Designing a nanobody against MepB

The nanobody described here covers a patch of strands and adjoining loops on the MepB protein from Bacillota, a surface rich in polar and charged side chains. Nothing was tested at the bench, so all structures and effects on binding are computed predictions.

Target sequence: MDDKNFIRYIGDYRVHDSSIETILQNEDIIQVYLISNENEKIIVTFIDVKSMKSNRPEGMILYSISEMKEQPPFRKFIFVNWDEDNDASLEIIAKDCIFNN

Starting nanobody: QVQLQESGGGLVQTGGSLRLSCKASGRTSWLLVMAWSRQAPGKQREFVASINLLNGRPYYSGSVKGRFTVSRDNAKETVYLQMNDLKPEDSAVYYCAASNTWTSDQRDVQYDYWGRGTQVTVSS

Predicted starting complex, target first:
């Protein structure tokens, strides 16, 4: 990610080459379930979600989860598609992000 | 691209009921919200109801809450609007809409796809 608005990568090395399994939503909490390339389940939880924009996110193979600049108190998270020729995408704007095993 | 087709409109007496259907076709698997809006002659289009396609949660405008019920089928390709206790002021063209964006304030949702509409006429 070479955008001038880039802040940081979310999570650890297991996010790279993982795939999105499913997305669950309860009110303004969104949980994104990832499966690592070693079949480990990873949960990324977004708290106080303002918006979510998606295009075929299930099955998308990730290069990263990148935090991008956003107007406080919100934070912008982009699930970066490994495949440049694939138009799958997922973007979440929320107040907090929790990376769980 | 997504195509939306409404059905179920018609003429009904005050106090009656109608059920509208909206079938989505095309690339529907990425839709997050489907909604109903309506427009009476000479008035602005207004929000009626929406449903979150991930969890099935409905949201209603104040004018229809308690009388209308939005729901979906298991495949998430068809949404319904059950309209009970209809009043003359419910007369309008009812539009189905859909979006790949969900927002916490349902009033902020911008719909990407719209149907052609179906006429509902409530006679006194």
């Amino acid at each position: 990610m070479d955008d001038k608005n880039f802040i940081r990568y979310i999570g650890d090395y297991r996010v790279h080459d993982s795939s999105i399994e499913t997305i669950l939503q309860n009110e303004d909490i969104i949980q994104v379930y990832l499966i690592s390339n070693e079949n480990e389940k990873i949960i990324v939880t977004f708290i106080d979600v303002k918006s979510m924009k998606s295009n075929r996110p299930e099955g998308m193979i990730l290069y990263s989860i990148s935090e991008m600049k956003e107007q406080p108190p919100f934070r912008k998270f982009i699930f970066v598609n490994w495949d440049e020729d694939n138009d799958a995408s997922l973007e979440i704007i929320a107040k907090d992000c929790i990376f769980n095993n | 691209q997504v195509q939306l087709q409404e059905s179920g409109g018609g003429l009904v007496q005050t106090g009656g009921s109608l059920r509208l259907s909206c079938k989505a076709s095309g690339r529907t698997s990425w839709l997050l919200v489907m909604a109903w809006s309506r427009q009476a002659p000479g008035k602005q289009r207004e929000f009626v109801a929406s449903i979150n396609l991930l969890n099935g949660r409905p949201y209603y405008s104040g004018s229809v809450k308690g009388r209308f019920t939005v729901s979906r089928d298991n495949a998430k390709e068809t949404v319904y609007l059950q309209m009970n206790d209809l009043k003359p002021e419910d007369s309008a063209v009812y539009y189905c809409a859909a979006s790949n964006t969900w927002t916490s304030d349902q009033r902020d949702v911008q719909y990407d796809y719209w149907g052609r509409g179906t006429q509902v006429t409530v006679s006194s």

Residues are numbered sequentially along each chain, not by an antibody scheme, and belong to the nanobody unless identified as the target's. Each variant is made from the running best, initially the starting design, and compared with it.

What does L54I/T101E do? In CDR2, L54 rests against the target's Q25, while T101 in CDR3 only grazes target M52 and K53. The pair is predicted to weaken binding and is dropped. I54 touches target L24 as well as Q25, and E101 lightly brushes target S51, M52 and K53. These contacts offer no clear cause, and either edit could be responsible.

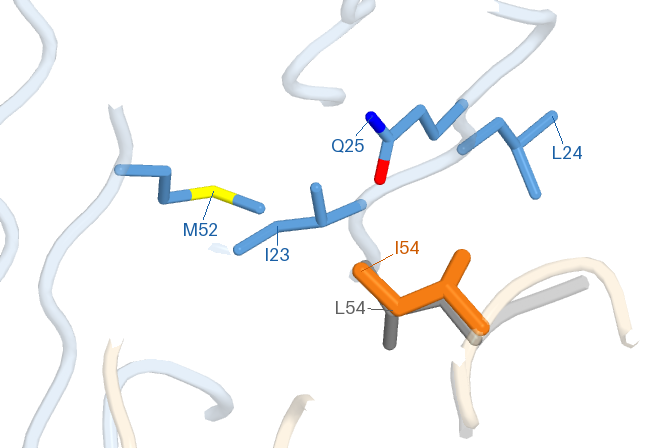
L54I beside target I23, L24, Q25 and M52, with the old side chain in gray, the new one in orange and the target's residues in blue. The close-ups each come from a single predicted structure, whose polar contacts are dashed; the discussion ignores those that don't recur across predictions.

How does L54Y/N100R fare? It replaces the same leucine along with N100 in CDR3, which hydrogen bonds to the backbone of the target's S54, partly through its own backbone. Predicted affinity is far lower, so the starting design stays. The variant cannot be placed reliably on the target. Two larger side chains may crowd the interface, but their effects cannot be separated.

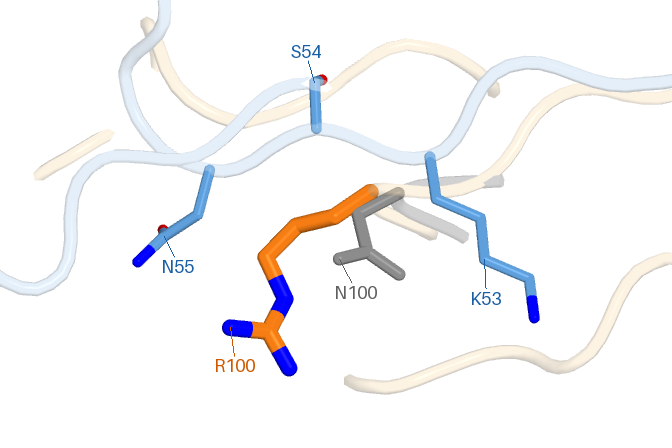
N100R with target K53, S54 and N55.

Does D108E make a difference? D108 lies in CDR3 and has no lasting contact with the target. The edit is predicted to be harmless but brings no gain, and it is not kept. E108 also stays clear of the target, so lengthening this side chain while preserving its charge probably changes little that the target encounters.

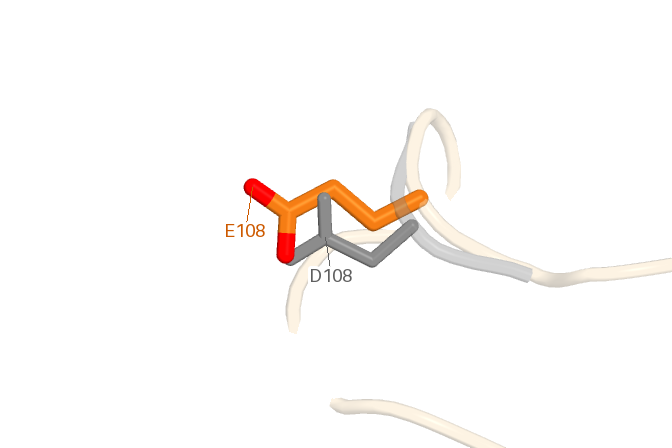
D108E, with no target residue near enough to be drawn.

What happens with W30T? W30 in CDR1 lies against the target's N55 and R56. The edit is predicted to be tolerated, with binding about the same, and the running best is unchanged. T30 still touches target R56 but no longer target N55. Since a small polar residue does about as well, the large indole ring seems to add little here.

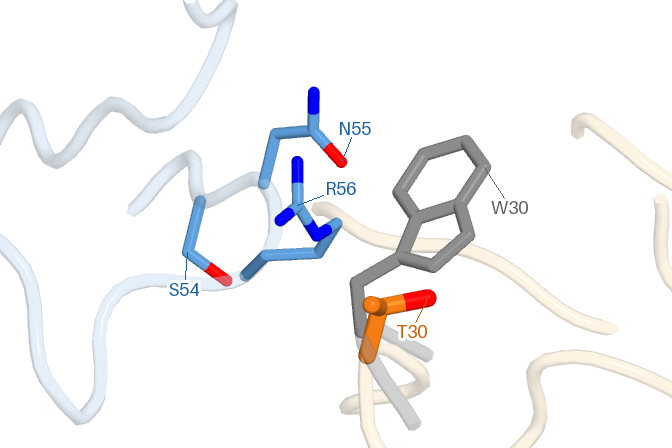
W30T with target S54, N55 and R56.

What comes of L32G/S104A? L32 in CDR1 sits against the target's M52, while S104 in CDR3 touches target K50 and shares a backbone hydrogen bond with it. The combination is predicted to be very damaging and is set aside. No dependable bound arrangement emerges. Glycine removes a hydrophobic side chain and may loosen the loop, while alanine removes a hydroxyl, and either loss could matter.

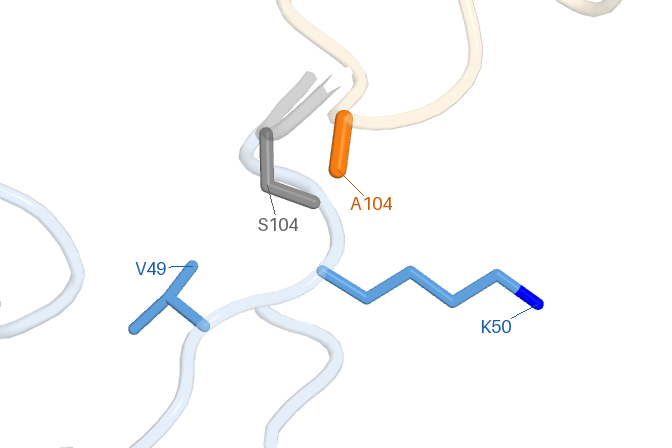
S104A with target V49 and K50.

What is the effect of L54R? This puts a long, positively charged side chain in place of the leucine that leans on the target's Q25. The edit is predicted to strengthen binding, and the variant becomes the running best. R54 forms a salt bridge with target E58, something leucine cannot do and the likely source of the gain.

Other contacts adjust too. S29 now hydrogen bonds to target N55 and rests on target R56, L32 reaches target K53, and R27 is no longer close to the like charge of target R56. Meanwhile, W30 loses touch with target R56, and the backbone of N100 loses its bond to target S54. Some of the benefit may come from this resettling.

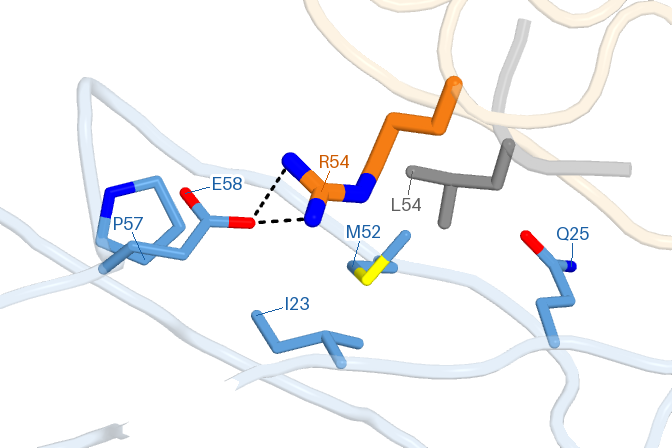
L54R with target I23, Q25, M52, P57 and E58.

How does the design respond to W102T? In the running best, W102 in CDR3 nestles against the target's Q25, V49 and S51, and its backbone hydrogen bonds to that of target M52. The edit is predicted to weaken binding sharply and is discarded. The variant has no trustworthy position on the target. Threonine is probably too small to span the surface that the indole covers, and the backbone pairing may depend on that support.

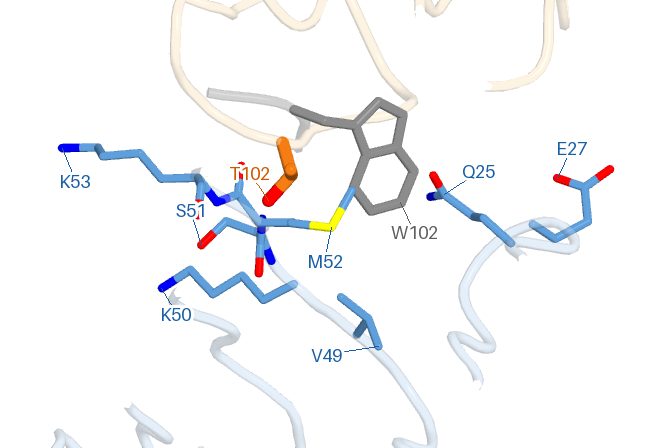
W102T laid onto the earlier design's pose, near target Q25, V49, S51 and M52.

Does R107S change anything? R107 in CDR3 makes no persistent contact with the target. The edit is predicted to be harmful, so arginine stays. S107 makes no such contact either, but S104 loses a hydrogen bond to the backbone of target V49. This suggests an indirect role for R107, perhaps in holding the shape of CDR3.

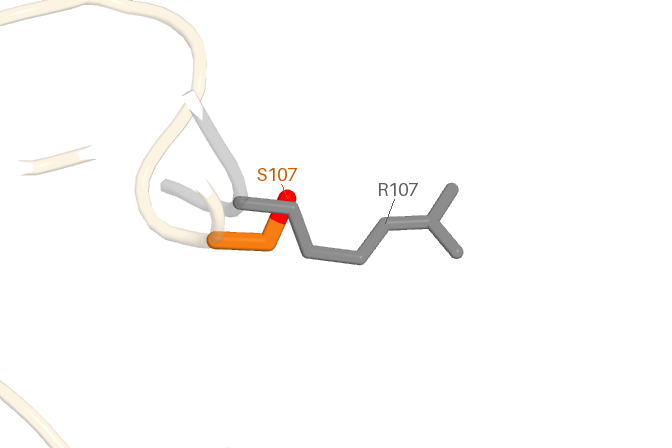
R107S, with no target residue close enough to appear.

What about W30T/W102T together? At this stage W30 touches the target's S54 and N55, while W102 covers target Q25, V49 and S51 and pairs with the backbone of target M52. Predicted affinity is much lower, and neither edit is kept. No reliable complex is obtained. W102T alone has the same effect on this running best, so it probably suffices to explain the result.

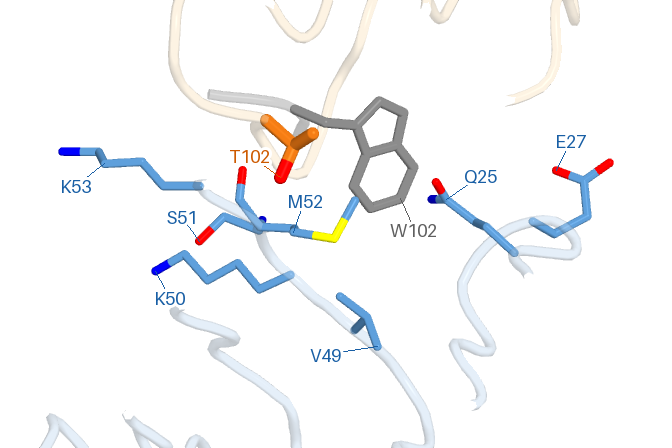
W102T in this variant, overlaid on the earlier design's pose beside target Q25, V49, S51 and M52.

Where does W30R/N100E lead? W30 lies against the target's S54 and N55, and N100 now only skims target M52, K53 and S54. The pair is predicted to be highly advantageous and joins L54R in the running best. R30 rests on target N55, while E100 faintly touches target M52 and K53. Neither forms a salt bridge, so direct contacts do not explain so large a gain. Longer-range attraction, of R30 to target D87 and of E100 to target K53, is one possibility, but this variant alone cannot divide the credit.

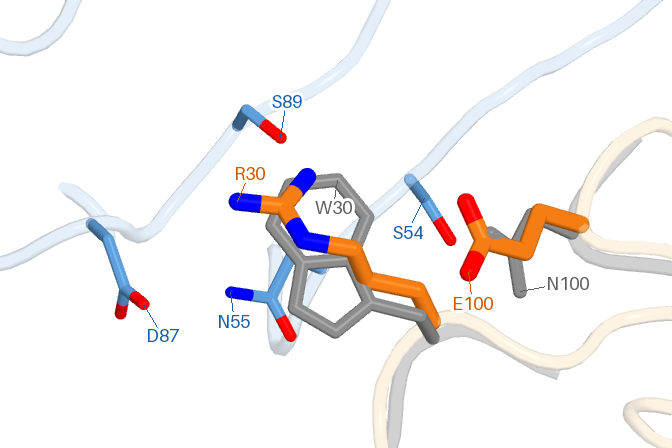
W30R/N100E with target S54, N55, D87 and S89.

What does R30W do with E100 left in place? The edit exchanges the arginine lying against the target's N55 for the original tryptophan. Predicted affinity is lower, and R30 is retained. W30 touches both N55 and D87 on the target, so more contact is not necessarily better. Arginine evidently contributes in its own right, perhaps because a flexible positive side chain suits this polar spot near an acidic residue. That would also fit the earlier tie between tryptophan and threonine, both uncharged.

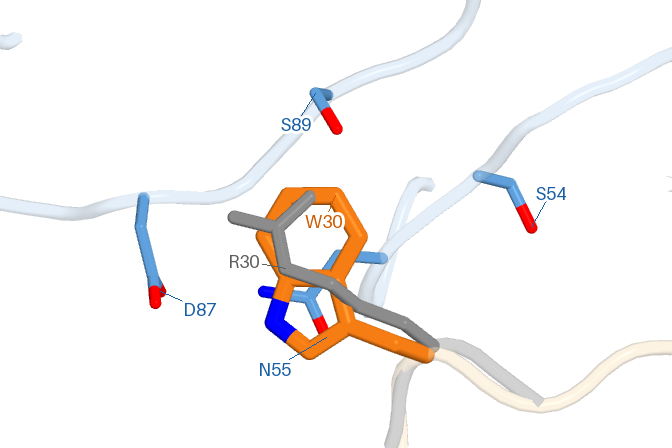
R30W with target S54, N55, D87 and S89.

How does W102S turn out? W102 still lies across the target's Q25, V49 and S51, with its backbone bonded to target M52. Serine is predicted to be severely damaging and is not adopted. The variant finds no convincing placement. As with threonine, a small hydroxyl side chain seems unable to stand in for a broad aromatic surface.

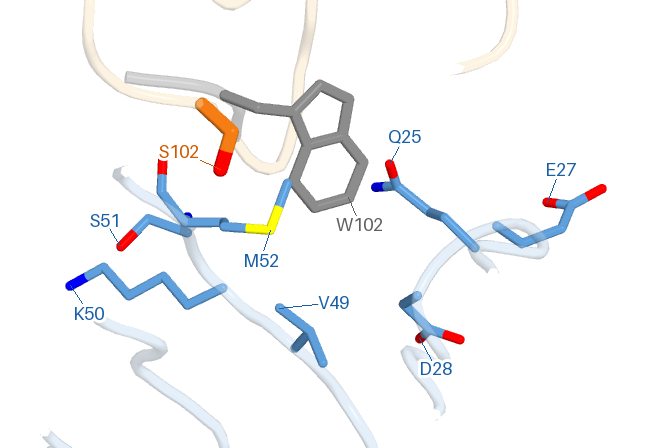
W102S laid onto the earlier design's pose, with target residues including Q25, V49, S51 and M52.

What follows from R30W/R54L? R30 contacts the target's N55, while R54 lies along target I23 and forms the salt bridge to target E58. Restoring both starting residues is predicted to weaken binding greatly, so the arginines remain. W30 touches and hydrogen bonds to target N55, but L54 hardly reaches target Q25 and M52. T101 also loses its contact with target K53, and S104 its bond to the backbone of target V49. The drop exceeds that of R30W alone, which supports a role for the R54 salt bridge.

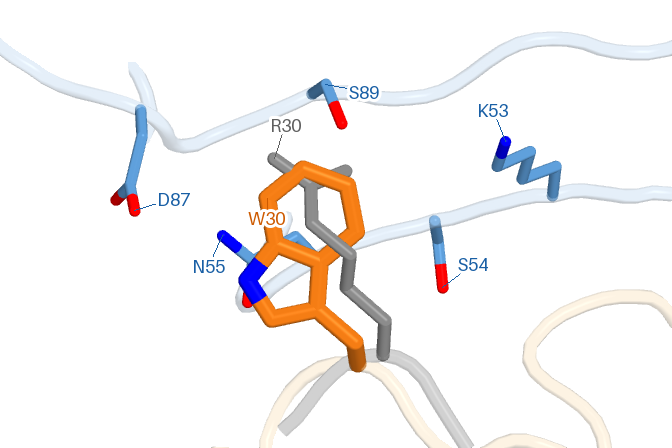
R30W with target K53, S54, N55, D87 and S89.

What does W102Q bring? Glutamine, longer than serine or threonine, replaces the tryptophan that meets the target's Q25, V49 and S51 and bonds to the backbone of target M52. The edit is predicted to be very harmful, and W102 stays. How the variant would sit on the target is uncertain. Extra reach and an amide apparently cannot substitute for a large, flat, mostly hydrophobic ring system.

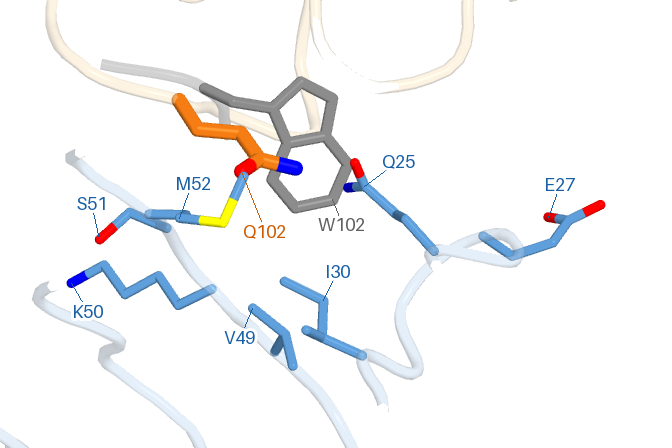
W102Q superimposed on the earlier design's pose, near target Q25, I30, V49, S51 and M52.

How does L32I/T101L compare? L32 sits against the target's M52 and K53, and T101 also leans on target K53. Predicted affinity is far lower, and the running best stands. The nanobody moves on the target: I32 now meets target H16, L101 has no stable partner, and S104 loses its bond to the backbone of target V49. Altered branching at position 32 or added bulk at 101 may spoil the fit around target K53, though neither edit is isolated.

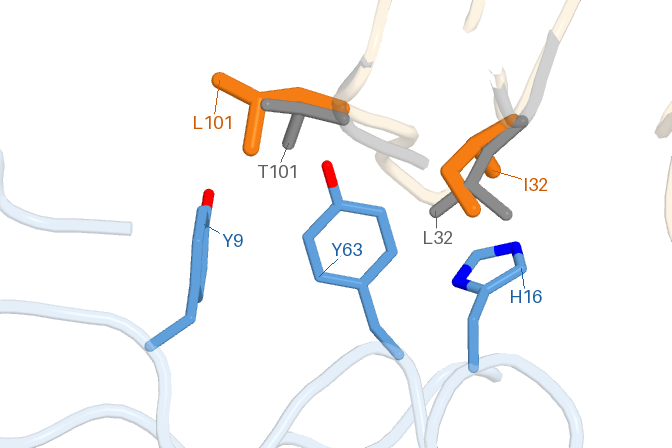
L32I/T101L with the old binder laid onto the new pose, near target Y9, H16 and Y63.

What is the result of L32Y/S104L? L32 touches the target's M52 and K53, while S104 hydrogen bonds to the backbones of target V49 and K50. The pair is predicted to be strongly damaging and is not carried forward. Y32 stays against target M52 and gains a hydrogen bond to target Q25, but both it and T101 lose their hold on target K53. L104 keeps the backbone pairing with target K50 but lacks a hydroxyl and loses the bond to target V49. Together these losses seem to outweigh the new bond.

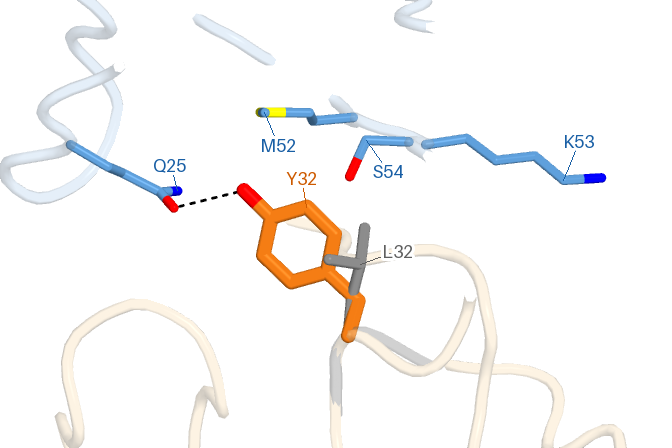
L32Y with target Q25, M52, K53 and S54.

And E100D/R107S? E100 only brushes the target's M52 and K53, and R107 has no regular partner on the target. The variant is predicted to weaken binding by a wide margin and is dropped. D100 makes the same faint contacts and S107 has no lasting ones, so the contacts leave this unexplained. R107S is already predicted to be harmful alone in an earlier design, and the shorter acid may add to that cost.

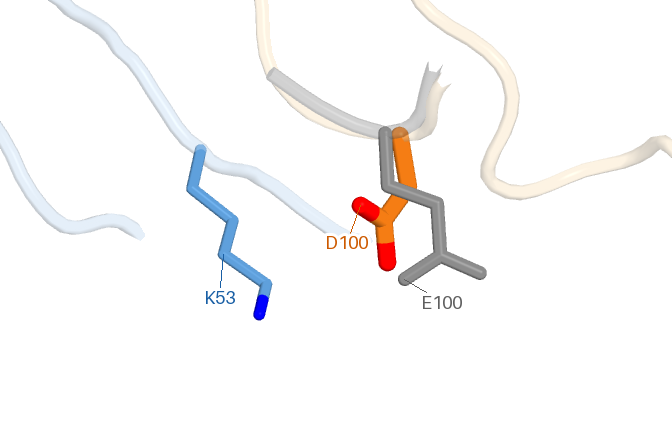
E100D with target K53.

The best design overall carries W30R/L54R/N100E, and its predicted affinity is far higher than that of the starting nanobody. Its interface is modelled with confidence.

Final sequence: QVQLQESGGGLVQTGGSLRLSCKASGRTSRLLVMAWSRQAPGKQREFVASINLRNGRPYYSGSVKGRFTVSRDNAKETVYLQMNDLKPEDSAVYYCAASETWTSDQRDVQYDYWGRGTQVTVSS

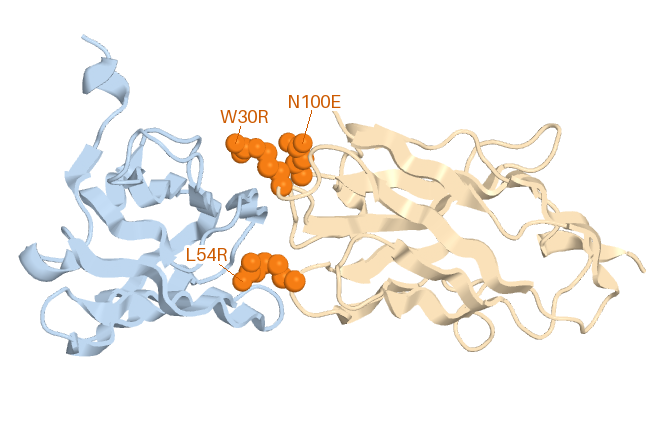
The whole final complex, with the target in pale blue, the binder in pale orange and the side chains changed by W30R/L54R/N100E as orange spheres.

So what does MepB want from a binder? The predictions favor a CDR3 that pairs its backbone with the target strand at K50 and M52. They favor tryptophan at position 102 to cover target Q25, V49 and S51, and serine at 104 to bond with the backbone of target V49. L32 and T101 complete the fit around target M52 and K53, although the evidence for positions 32, 101 and 104 comes only from paired edits.

Around this core, the predictions favor charged and polar side chains: arginine at 54 to pair with target E58, arginine at 30 beside target N55 and, less certainly, glutamate at 100. The modelled interface also includes hydrogen bonds from S29 to target N55 and R56 and from N52 to target Q25, plus a salt bridge from R57 to target E27, though none of these binder positions is edited. The predictions argue against small or polar replacements for W102, against returning positions 30 and 54 to their hydrophobic starting residues, and against disturbing the fit around target K53. They also favor keeping R107, which appears to matter even without a lasting contact of its own.